# Designing a minibinder against Legionella pneumophila Obg

The target is the Obg domain of the GTPase Obg from Legionella pneumophila.

Target sequence: MKFVDEALIKVEAGKGGNGCLSFRREKFIPRGGPDGGDGGDGGSIYFEASSDLNTLIDFRYTRQYKAENGQSGMGGNCTGKKGEDLTIKVPVGTMVYDADTGELLADISQPGVPMLIAQGGFHGLGNTRYKSSVNRSPRQTTPGSPGESRNLRLELRVL

Starting binder: ERHKVKMVNDTEEARRLKEKLDRMTLDEAFDEAMRAFLEGKVLEFTLYRDDDTGEYIFTIELVQ

Predicted structure:
Amino acid sequence: MKFVDEALIKVEAGKGGNGCLSFRREKFIPRGGPDGGDGGDGGSIYFEASSDLNTLIDFRYTRQYKAENGQSGMGGNCTGKKGEDLTIKVPVGTMVYDADTGELLADISQPGVPMLIAQGGFHGLGNTRYKSSVNRSPRQTTPGSPGESRNLRLELRVL
Amino acid sequence: ERHKVKMVNDTEEARRLKEKLDRMTLDEAFDEAMRAFLEGKVLEFTLYRDDDTGEYIFTIELVQ
């Protein structure tokens, strides 16, 4: 049996940003209307092989990883900024398991090829999305959805 | 529900509206802001929730 390097970490993708509730008057539009923009999607978590790494030792000291949340929508029909993705570098040949289910999620074998491990949350909708002939000043928005959260077991076979 | 009101304008009218809205519940403040908007007194108002504090924040700009 070969020696195995192993780590337990938690990853959390970013939440989607909320939709905005906003109203604005325009000079030539009587009574105005909605101008709330959508949120941005939350950042996702990827794993990517790096040939510069050959141990999982760094994961003993940093065991929680979070991608950026998407930003909320804004007035002026302005979409919130997408949260930045987080790419976690691991040695070539690292196996990624879901620590709670035991499922193999990924075999990280190709440098330069990020593999999705936790999906960012989806953005919420601003009130502008709900404008209609019968609802000209909609008060409805949706929140962003949560990102995926996973407990991971990383496993690397060492010669 | 807790809320705060931020006025874009630095005028006596803005101060008076802020004070009025600060004394209301969230739902009452929203209805009053919407009424002022439909009457043409408000150029833009935005309501968002600060996810860190749970607080609702109005941002209101009056017509000059």
């Amino acid at each position: 049996m070969k020696f195995v390097d192993e780590a337990l970490i938690k990853v959390e993708a970013g939440k989607g940003g909320n939709g905005c509730l906003s109203f604005r008057r325009e000079k030539f539009i009587p009574r105005g209307g909605p101008d709330g923009g959508d949120g941005g999607d939350g950042g996702s978590i990827y794993f990517e092989a790096s040939s510069d790494l050959n141990t999982l030792i760094d994961f003993r000291y940093t065991r929680q990883y979070k991608a950026e949340n998407g930003q909320s929508g804004m007035g002026g029909n302005c979409t919130g900024k997408k949260g930045e993705d987080l790419t976690i570098k691991v040695p070539v040949g690292t196996m990624v398991y879901d620590a709670d289910t035991g499922e193999l999620l990924a075999d990280i074998s190709q440098p330069g090829v990020p593999m999705l491990i936790a999906q960012g949350g989806f953005h919420g909708l601003g009130n502008t999305r709900y404008k209609s002939s019968v609802n000209r000043s909609p008060r409805q928005t949706t929140p962003g959805s949560p990102g995926e959260s996973r407990n991971l077991r990383l496993e690397l076979r060492v010669l | 529900e807790r809320h705060k009101v931020k006025m874009v304008n630095d005028t006596e009218e803005a101060r008076r509206l802020k004070e009025k809205l600060d004394r209301m519940t969230l739902d009452e403040a929203f209805d009053e802001a919407m009424r002022a908007f439909l009457e043409g007194k408000v150029l833009e108002f935005t309501l968002y929730r600060d996810d860190d504090t749970g607080e609702y924040i109005f941002t209101i700009e009056l017509v000059q």

All structures and binding effects here are model predictions, not experimental findings.

## Step 1

What do E19->R, T46->K and F58->Y do to the starting binder?

The ranking is essentially unchanged, so the starting design remains the baseline, the design to beat. On strand 2, K46 still lies against target S22 but loses threonine's hydrogen bond to it. Positions 19 and 58 have no steady target contact before or after.

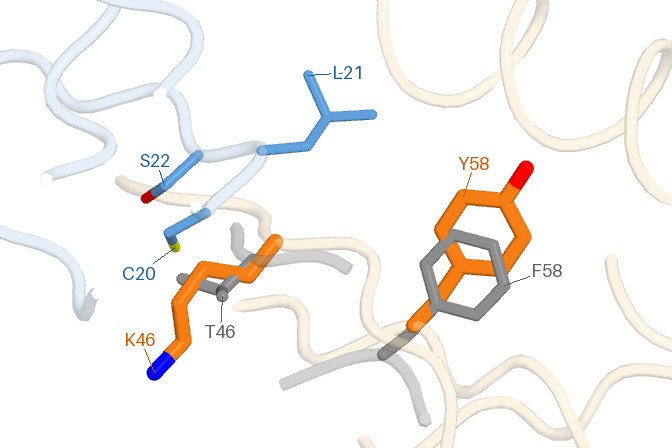
T46->K and F58->Y near target C20, L21 and S22, with old side chains gray, new ones orange and target residues blue. Throughout, dashed lines are the polar contacts of just the one model drawn; the discussion ignores those that don't recur across predictions.

## Step 2

How does helix 2 take F30->Y and M34->W?

Predicted affinity falls sharply, and no reliable pose emerges. In the baseline, F30 rests on target L21, F23 and R139, and M34 on target F23. This largely hydrophobic patch may not accept an added hydroxyl, a bulky indole, or both.

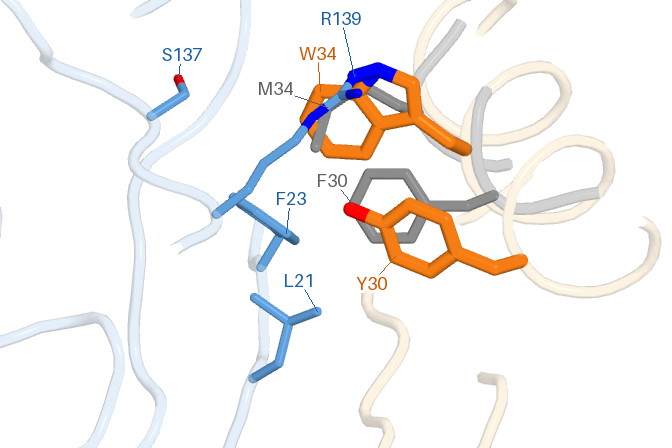
F30->Y and M34->W with target L21, F23, S137 and R139.

## Step 3

What follows from F37->W, F45->Y and L47->F?

The design ranks far lower and cannot be placed confidently. Binder F37 normally contacts target F23, R24, R25 and G32, while F45 and L47 cover target F23 and L21. Enlarging all three plausibly crowds the interface.

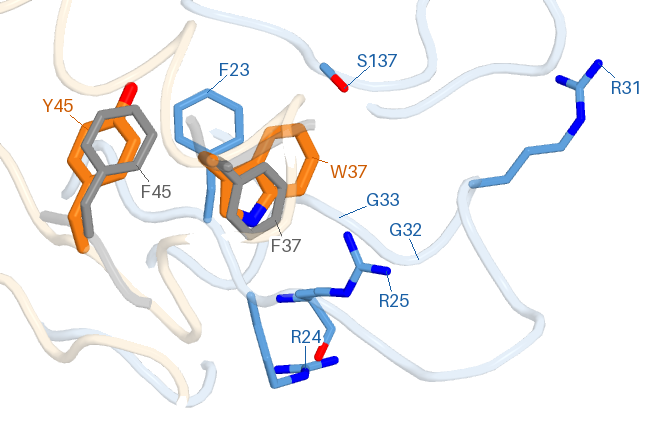
F37->W and F45->Y around target F23, R24, R25 and G32.

## Step 4

How do F37->M, V42->W and L47->E fare?

The binder is much less likely to bind, by the model, which finds no dependable pose. Position 37 loses its ring, and a charge replaces the leucine beside hydrophobic target L21. Either could be costly, as could the bulk at loop position 42, which previously only grazes target R25.

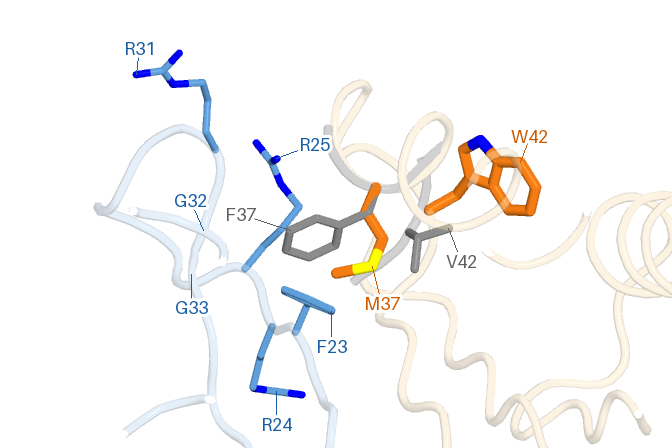
F37->M and V42->W overlaid on the earlier pose, near target F23, R24 and R25.

## Step 5

What happens with F37->W, F45->V and T46->Y?

The modelled interface deteriorates severely, leaving no trustworthy arrangement. Tyrosine replaces the small threonine that hydrogen-bonds to target S22, while both phenylalanines on target F23 change size. The three effects cannot be separated.

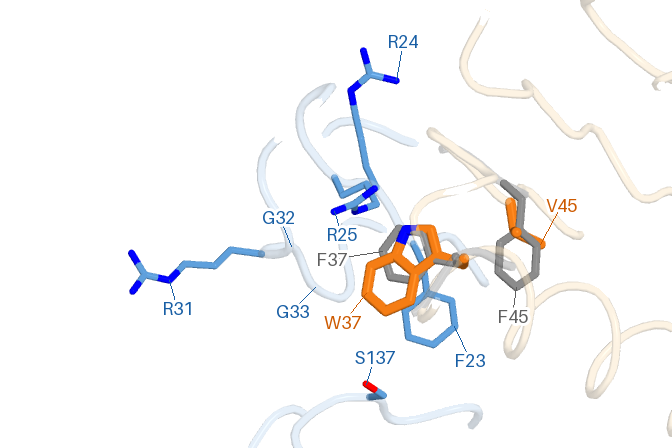
F37->W and F45->V beside target F23, R24 and R25.

## Step 6

Where do M34->D, L43->M and L47->F lead?

The design ranks far lower and adopts a different pose. Strand 2 slips by two residues: position 43 pairs its backbone with target K27 instead of R25, and position 47 with target F23 instead of L21. Binder D34 gives up methionine's packing on target F23 and forms a salt bridge with target R25. That new charge pair apparently cannot make up for the original fit.

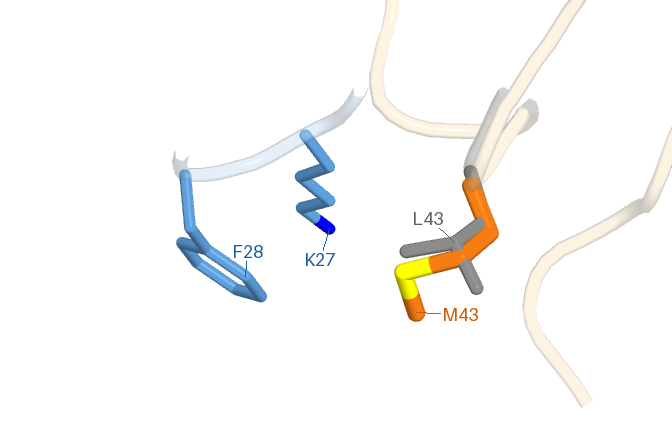
L43->M near target K27 and F28, with the old binder overlaid on the new pose.

## Step 7

What is the effect of D31->E and F37->E in helix 2?

Predicted affinity drops steeply, and the pose shifts. Neither glutamate holds a steady contact, although binder D27 takes over from D31 in the salt bridge to target R139. Losing F37's broad packing is the likelier cause: even near target arginines, an acid seems a poor replacement for a flat ring.

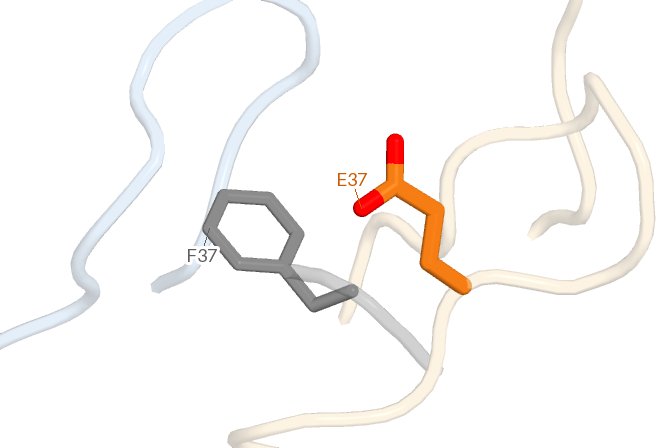
F37->E, with the old binder overlaid on the new pose and no target residue close enough to draw.

## Step 8

How does the baseline respond to F37->H, V42->Y and E44->D?

It becomes far less likely to bind, by the model. H37 still touches target F23, R24 and G32 but loses R25, and Y42 makes no steady contact. The shorter D44 hydrogen-bonds to the backbone of target R25 but lacks glutamate's salt bridge to target R24. Binder L43 also loses its backbone pairing with target R25, suggesting that this end of the strand loosens.

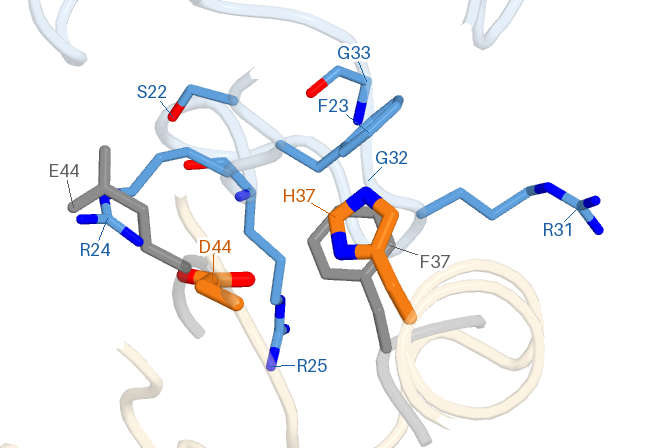
F37->H and E44->D around target F23, R24, R25 and G32.

## Step 9

What comes of E44->K and T46->S on strand 2?

The design ranks lower. K44 still packs against target R24, but like charges now meet where there was a salt bridge. S46 touches target S22 without hydrogen-bonding to it. Since step 1 tolerates losing that bond, repulsion is the more plausible explanation.

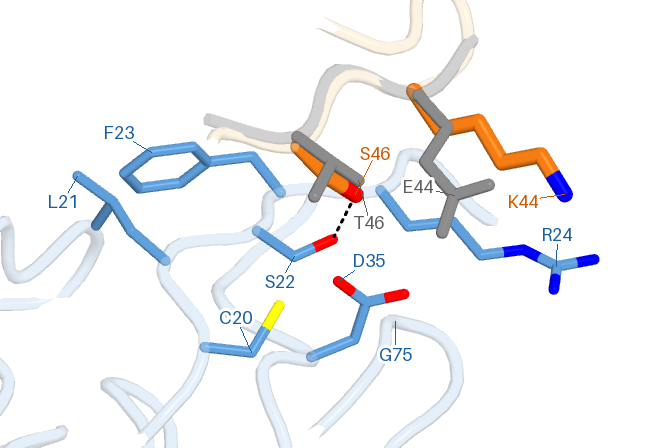
E44->K and T46->S near target S22, R24 and D35.

## Step 10

What do E44->Q and D51->T bring?

The modelled interface improves, and this design becomes the baseline. E44 attracts target R24 but also sits near the like-charged target D35; neutral Q44 hydrogen-bonds to both, which plausibly suits this mixed-charge site better.

In the binder's loop, T51 gives up aspartate's salt bridge to target K15. It instead packs on target K15, G17 and N69 and hydrogen-bonds to target S72 and the N18 backbone. Binder T46 and Y48 also gain contact with target C20. Either substitution, or both, may account for the gain.

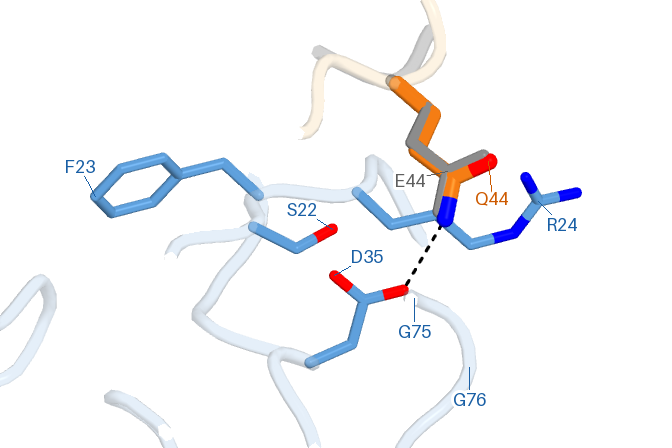
E44->Q with target S22, R24 and D35.

## Step 11

How do F37->Y, L43->G and Q44->Y compare with this baseline?

Predicted affinity falls a long way. Y37 keeps phenylalanine's contacts and adds a hydrogen bond to the backbone of target R31. However, Y44 loses the hydrogen bonds to target R24 and D35, and binder T46 loses its bond to target S22. G43 keeps its backbone pairing but no longer packs on target R24, and glycine's flexibility may weaken the strand.

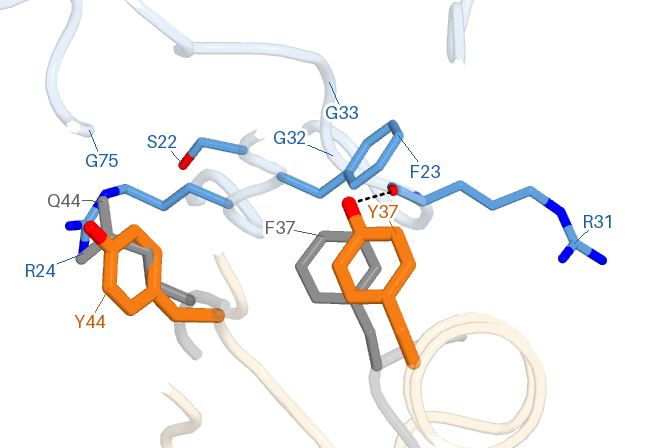
F37->Y and Q44->Y near target F23, R24 and R31.

## Step 12

What results from M34->E and T46->F?

The design ranks far lower, with no convincing pose. Glutamate puts a charge where methionine covers target F23, and phenylalanine removes the hydroxyl that bonds to target S22. Together with step 5, this hints that position 46 accommodates rings poorly, although it tolerates flexible lysine.

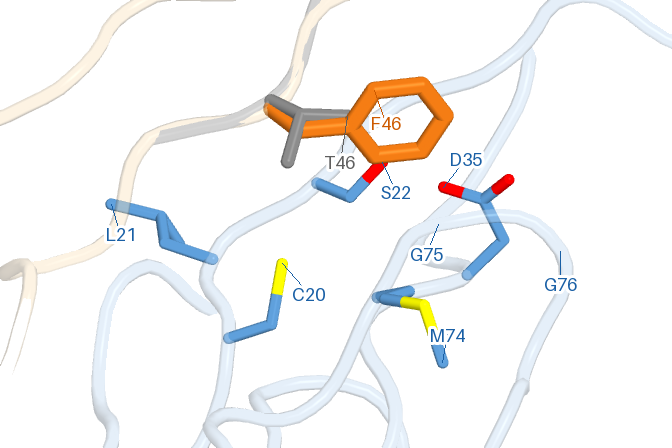
T46->F overlaid on the earlier pose, near target C20, L21 and S22.

## Step 13

What changes with F37->W and L47->M?

The modelled interface deteriorates. W37 keeps the old contacts and extends to target G32 and G33. M47 retains backbone pairing with target L21 but loses side-chain packing there, and binder Q44 loses its hydrogen bond to target R24. The cause is uncertain, but wider coverage at position 37 does not guarantee a better design.

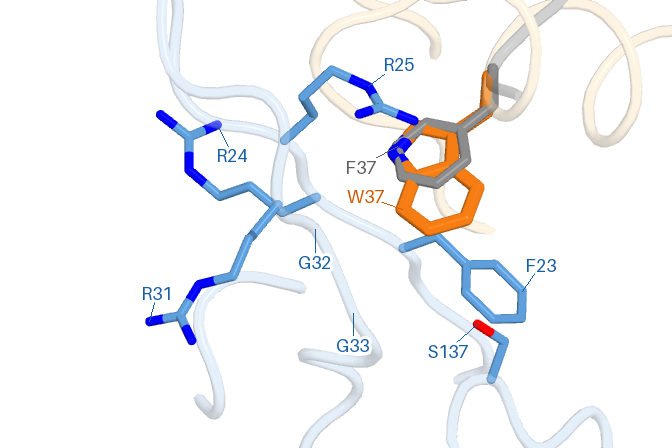
F37->W beside target F23, R24, R25, G32 and G33.

## Step 14

How do L38->F and E39->D on helix 2 turn out?

The binder is less likely to bind, by the model. Like leucine, F38 only brushes target R25, now along with S137, and position 39 has no steady contact either way. The contacts do not explain the loss, though aspartate is generally less favorable in helices than glutamate.

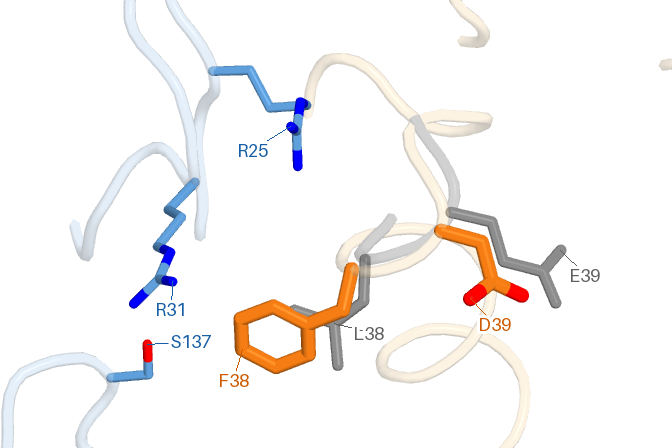
L38->F and E39->D near target R25, R31 and S137.

## Step 15

What do F37->A, G40->A and E61->M produce?

Predicted affinity falls heavily, and the pose becomes unreliable. Alanine removes the ring that spans target F23, R24 and R25, probably the main cost. Binder G40 and E61 only skim the target in the baseline, though replacing a loop glycine could also strain the fold.

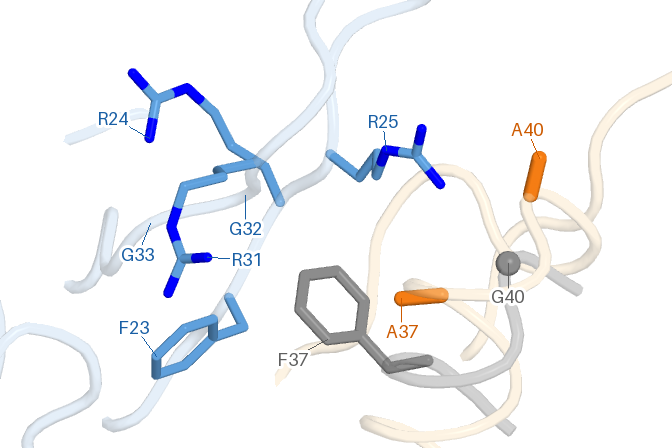
F37->A and G40->A near target F23, R24 and R25.

## Step 16

Where do K6->E, L43->Q and T46->S leave the design?

It ranks higher and takes over as the baseline. Q43 keeps the backbone pairing with target R25 and trades leucine's packing on target R24 for another hydrogen bond to the R25 backbone, possibly securing the strand's end. S46 loses contact with target C20 but, unlike in step 9, hydrogen-bonds to target S22. Position 6, on strand 1, stays without steady contact. The gain comes despite binder L47 losing its packing on target L21, and no single substitution can claim it.

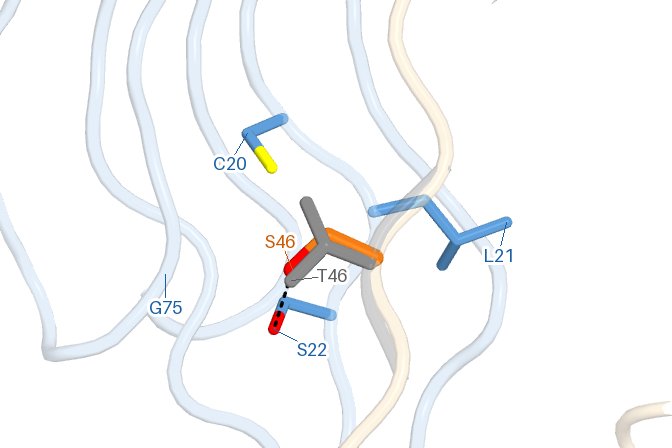
T46->S beside target C20, L21 and S22.

## Step 17

What is the outcome of L38->Y, F45->V and Y48->R?

Predicted affinity rises, and all three substitutions join the baseline. V45 loses phenylalanine's packing on target F23 but preserves the backbone hydrogen bonds to target S22 and F23. R48 keeps tyrosine's contact with target S72 but not C20. Y38 only skims the target, where leucine packed on its R31. These losses do not explain the gain; valine's preference for strands may contribute.

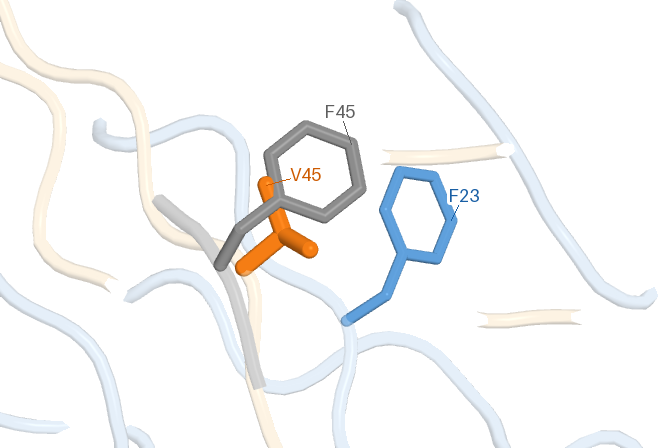
F45->V next to target F23.

## Step 18

What happens to this baseline with F37->D, G40->S and V42->M?

The modelled interface deteriorates drastically, and no credible pose remains. Loop positions 40 and 42 previously only graze target R25, so suspicion falls mainly on position 37. As in step 7, an acid probably cannot replace the ring's packing on target F23, R24 and R25.

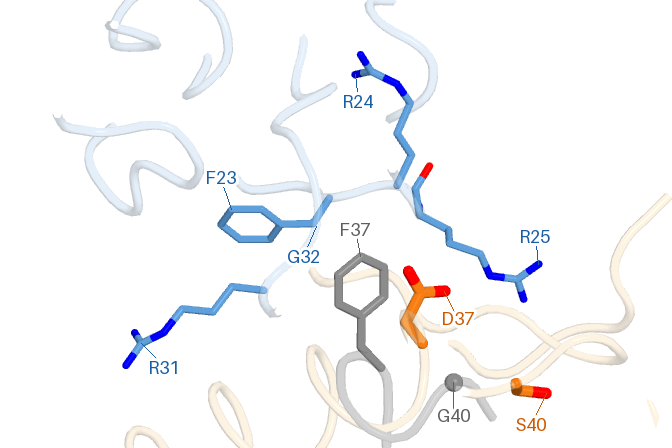
F37->D and G40->S around target F23, R24 and R25.

## Step 19

How do M34->Q, L47->Y and R48->E perform?

The design ranks far lower and has no well-defined pose. Glutamine makes the contact with target F23 polar, tyrosine adds bulk where the strand pairs with target L21, and glutamate reverses the charge beside target S72. Any of these could contribute.

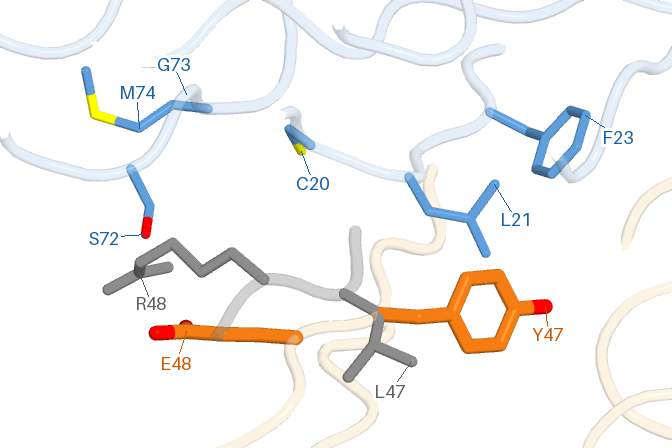
L47->Y and R48->E near target L21, F23 and S72.

## What the predictions favor

The best design comes from step 17. It carries K6->E, L38->Y, L43->Q, E44->Q, F45->V, T46->S, Y48->R and D51->T, ranks far higher than the start, and has a confidently predicted interface.

Final binder: ERHKVEMVNDTEEARRLKEKLDRMTLDEAFDEAMRAFYEGKVQQVSLRRDTDTGEYIFTIELVQ

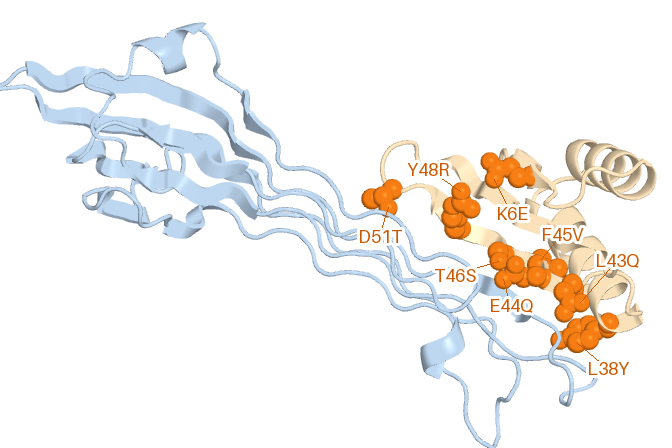
The whole final complex, with the target pale blue, the binder pale orange and side chains that differ from the start as orange spheres.

The predictions favor a binder strand paired with the target's L21 to R25 stretch through the backbones of positions 43, 45 and 47. Valine suffices at 45, and the higher-ranking designs keep leucine at 47. Beside the strand, helix 2 supplies hydrophobic side chains: F30 on target L21 and R139, M34 on target F23, and F37 across target F23, R24 and R25. Every variant replacing F30, M34, F37 or L47 ranks lower, though always with other substitutions present.

Around this core, the model prefers neutral polar side chains: glutamine at 43 for the target's R25 backbone, glutamine at 44 between target R24 and D35, serine or threonine at 46 for target S22, and threonine at 51 against target K15, G17 and N69. In the best design, binder D52 also hydrogen-bonds to target N69, and binder E61 supplies a salt bridge to target R24.

The predictions argue against acids at 34, 37 or 47, a positive charge at 44, aromatic rings at 46 or 47, and changes that shift the strand's register.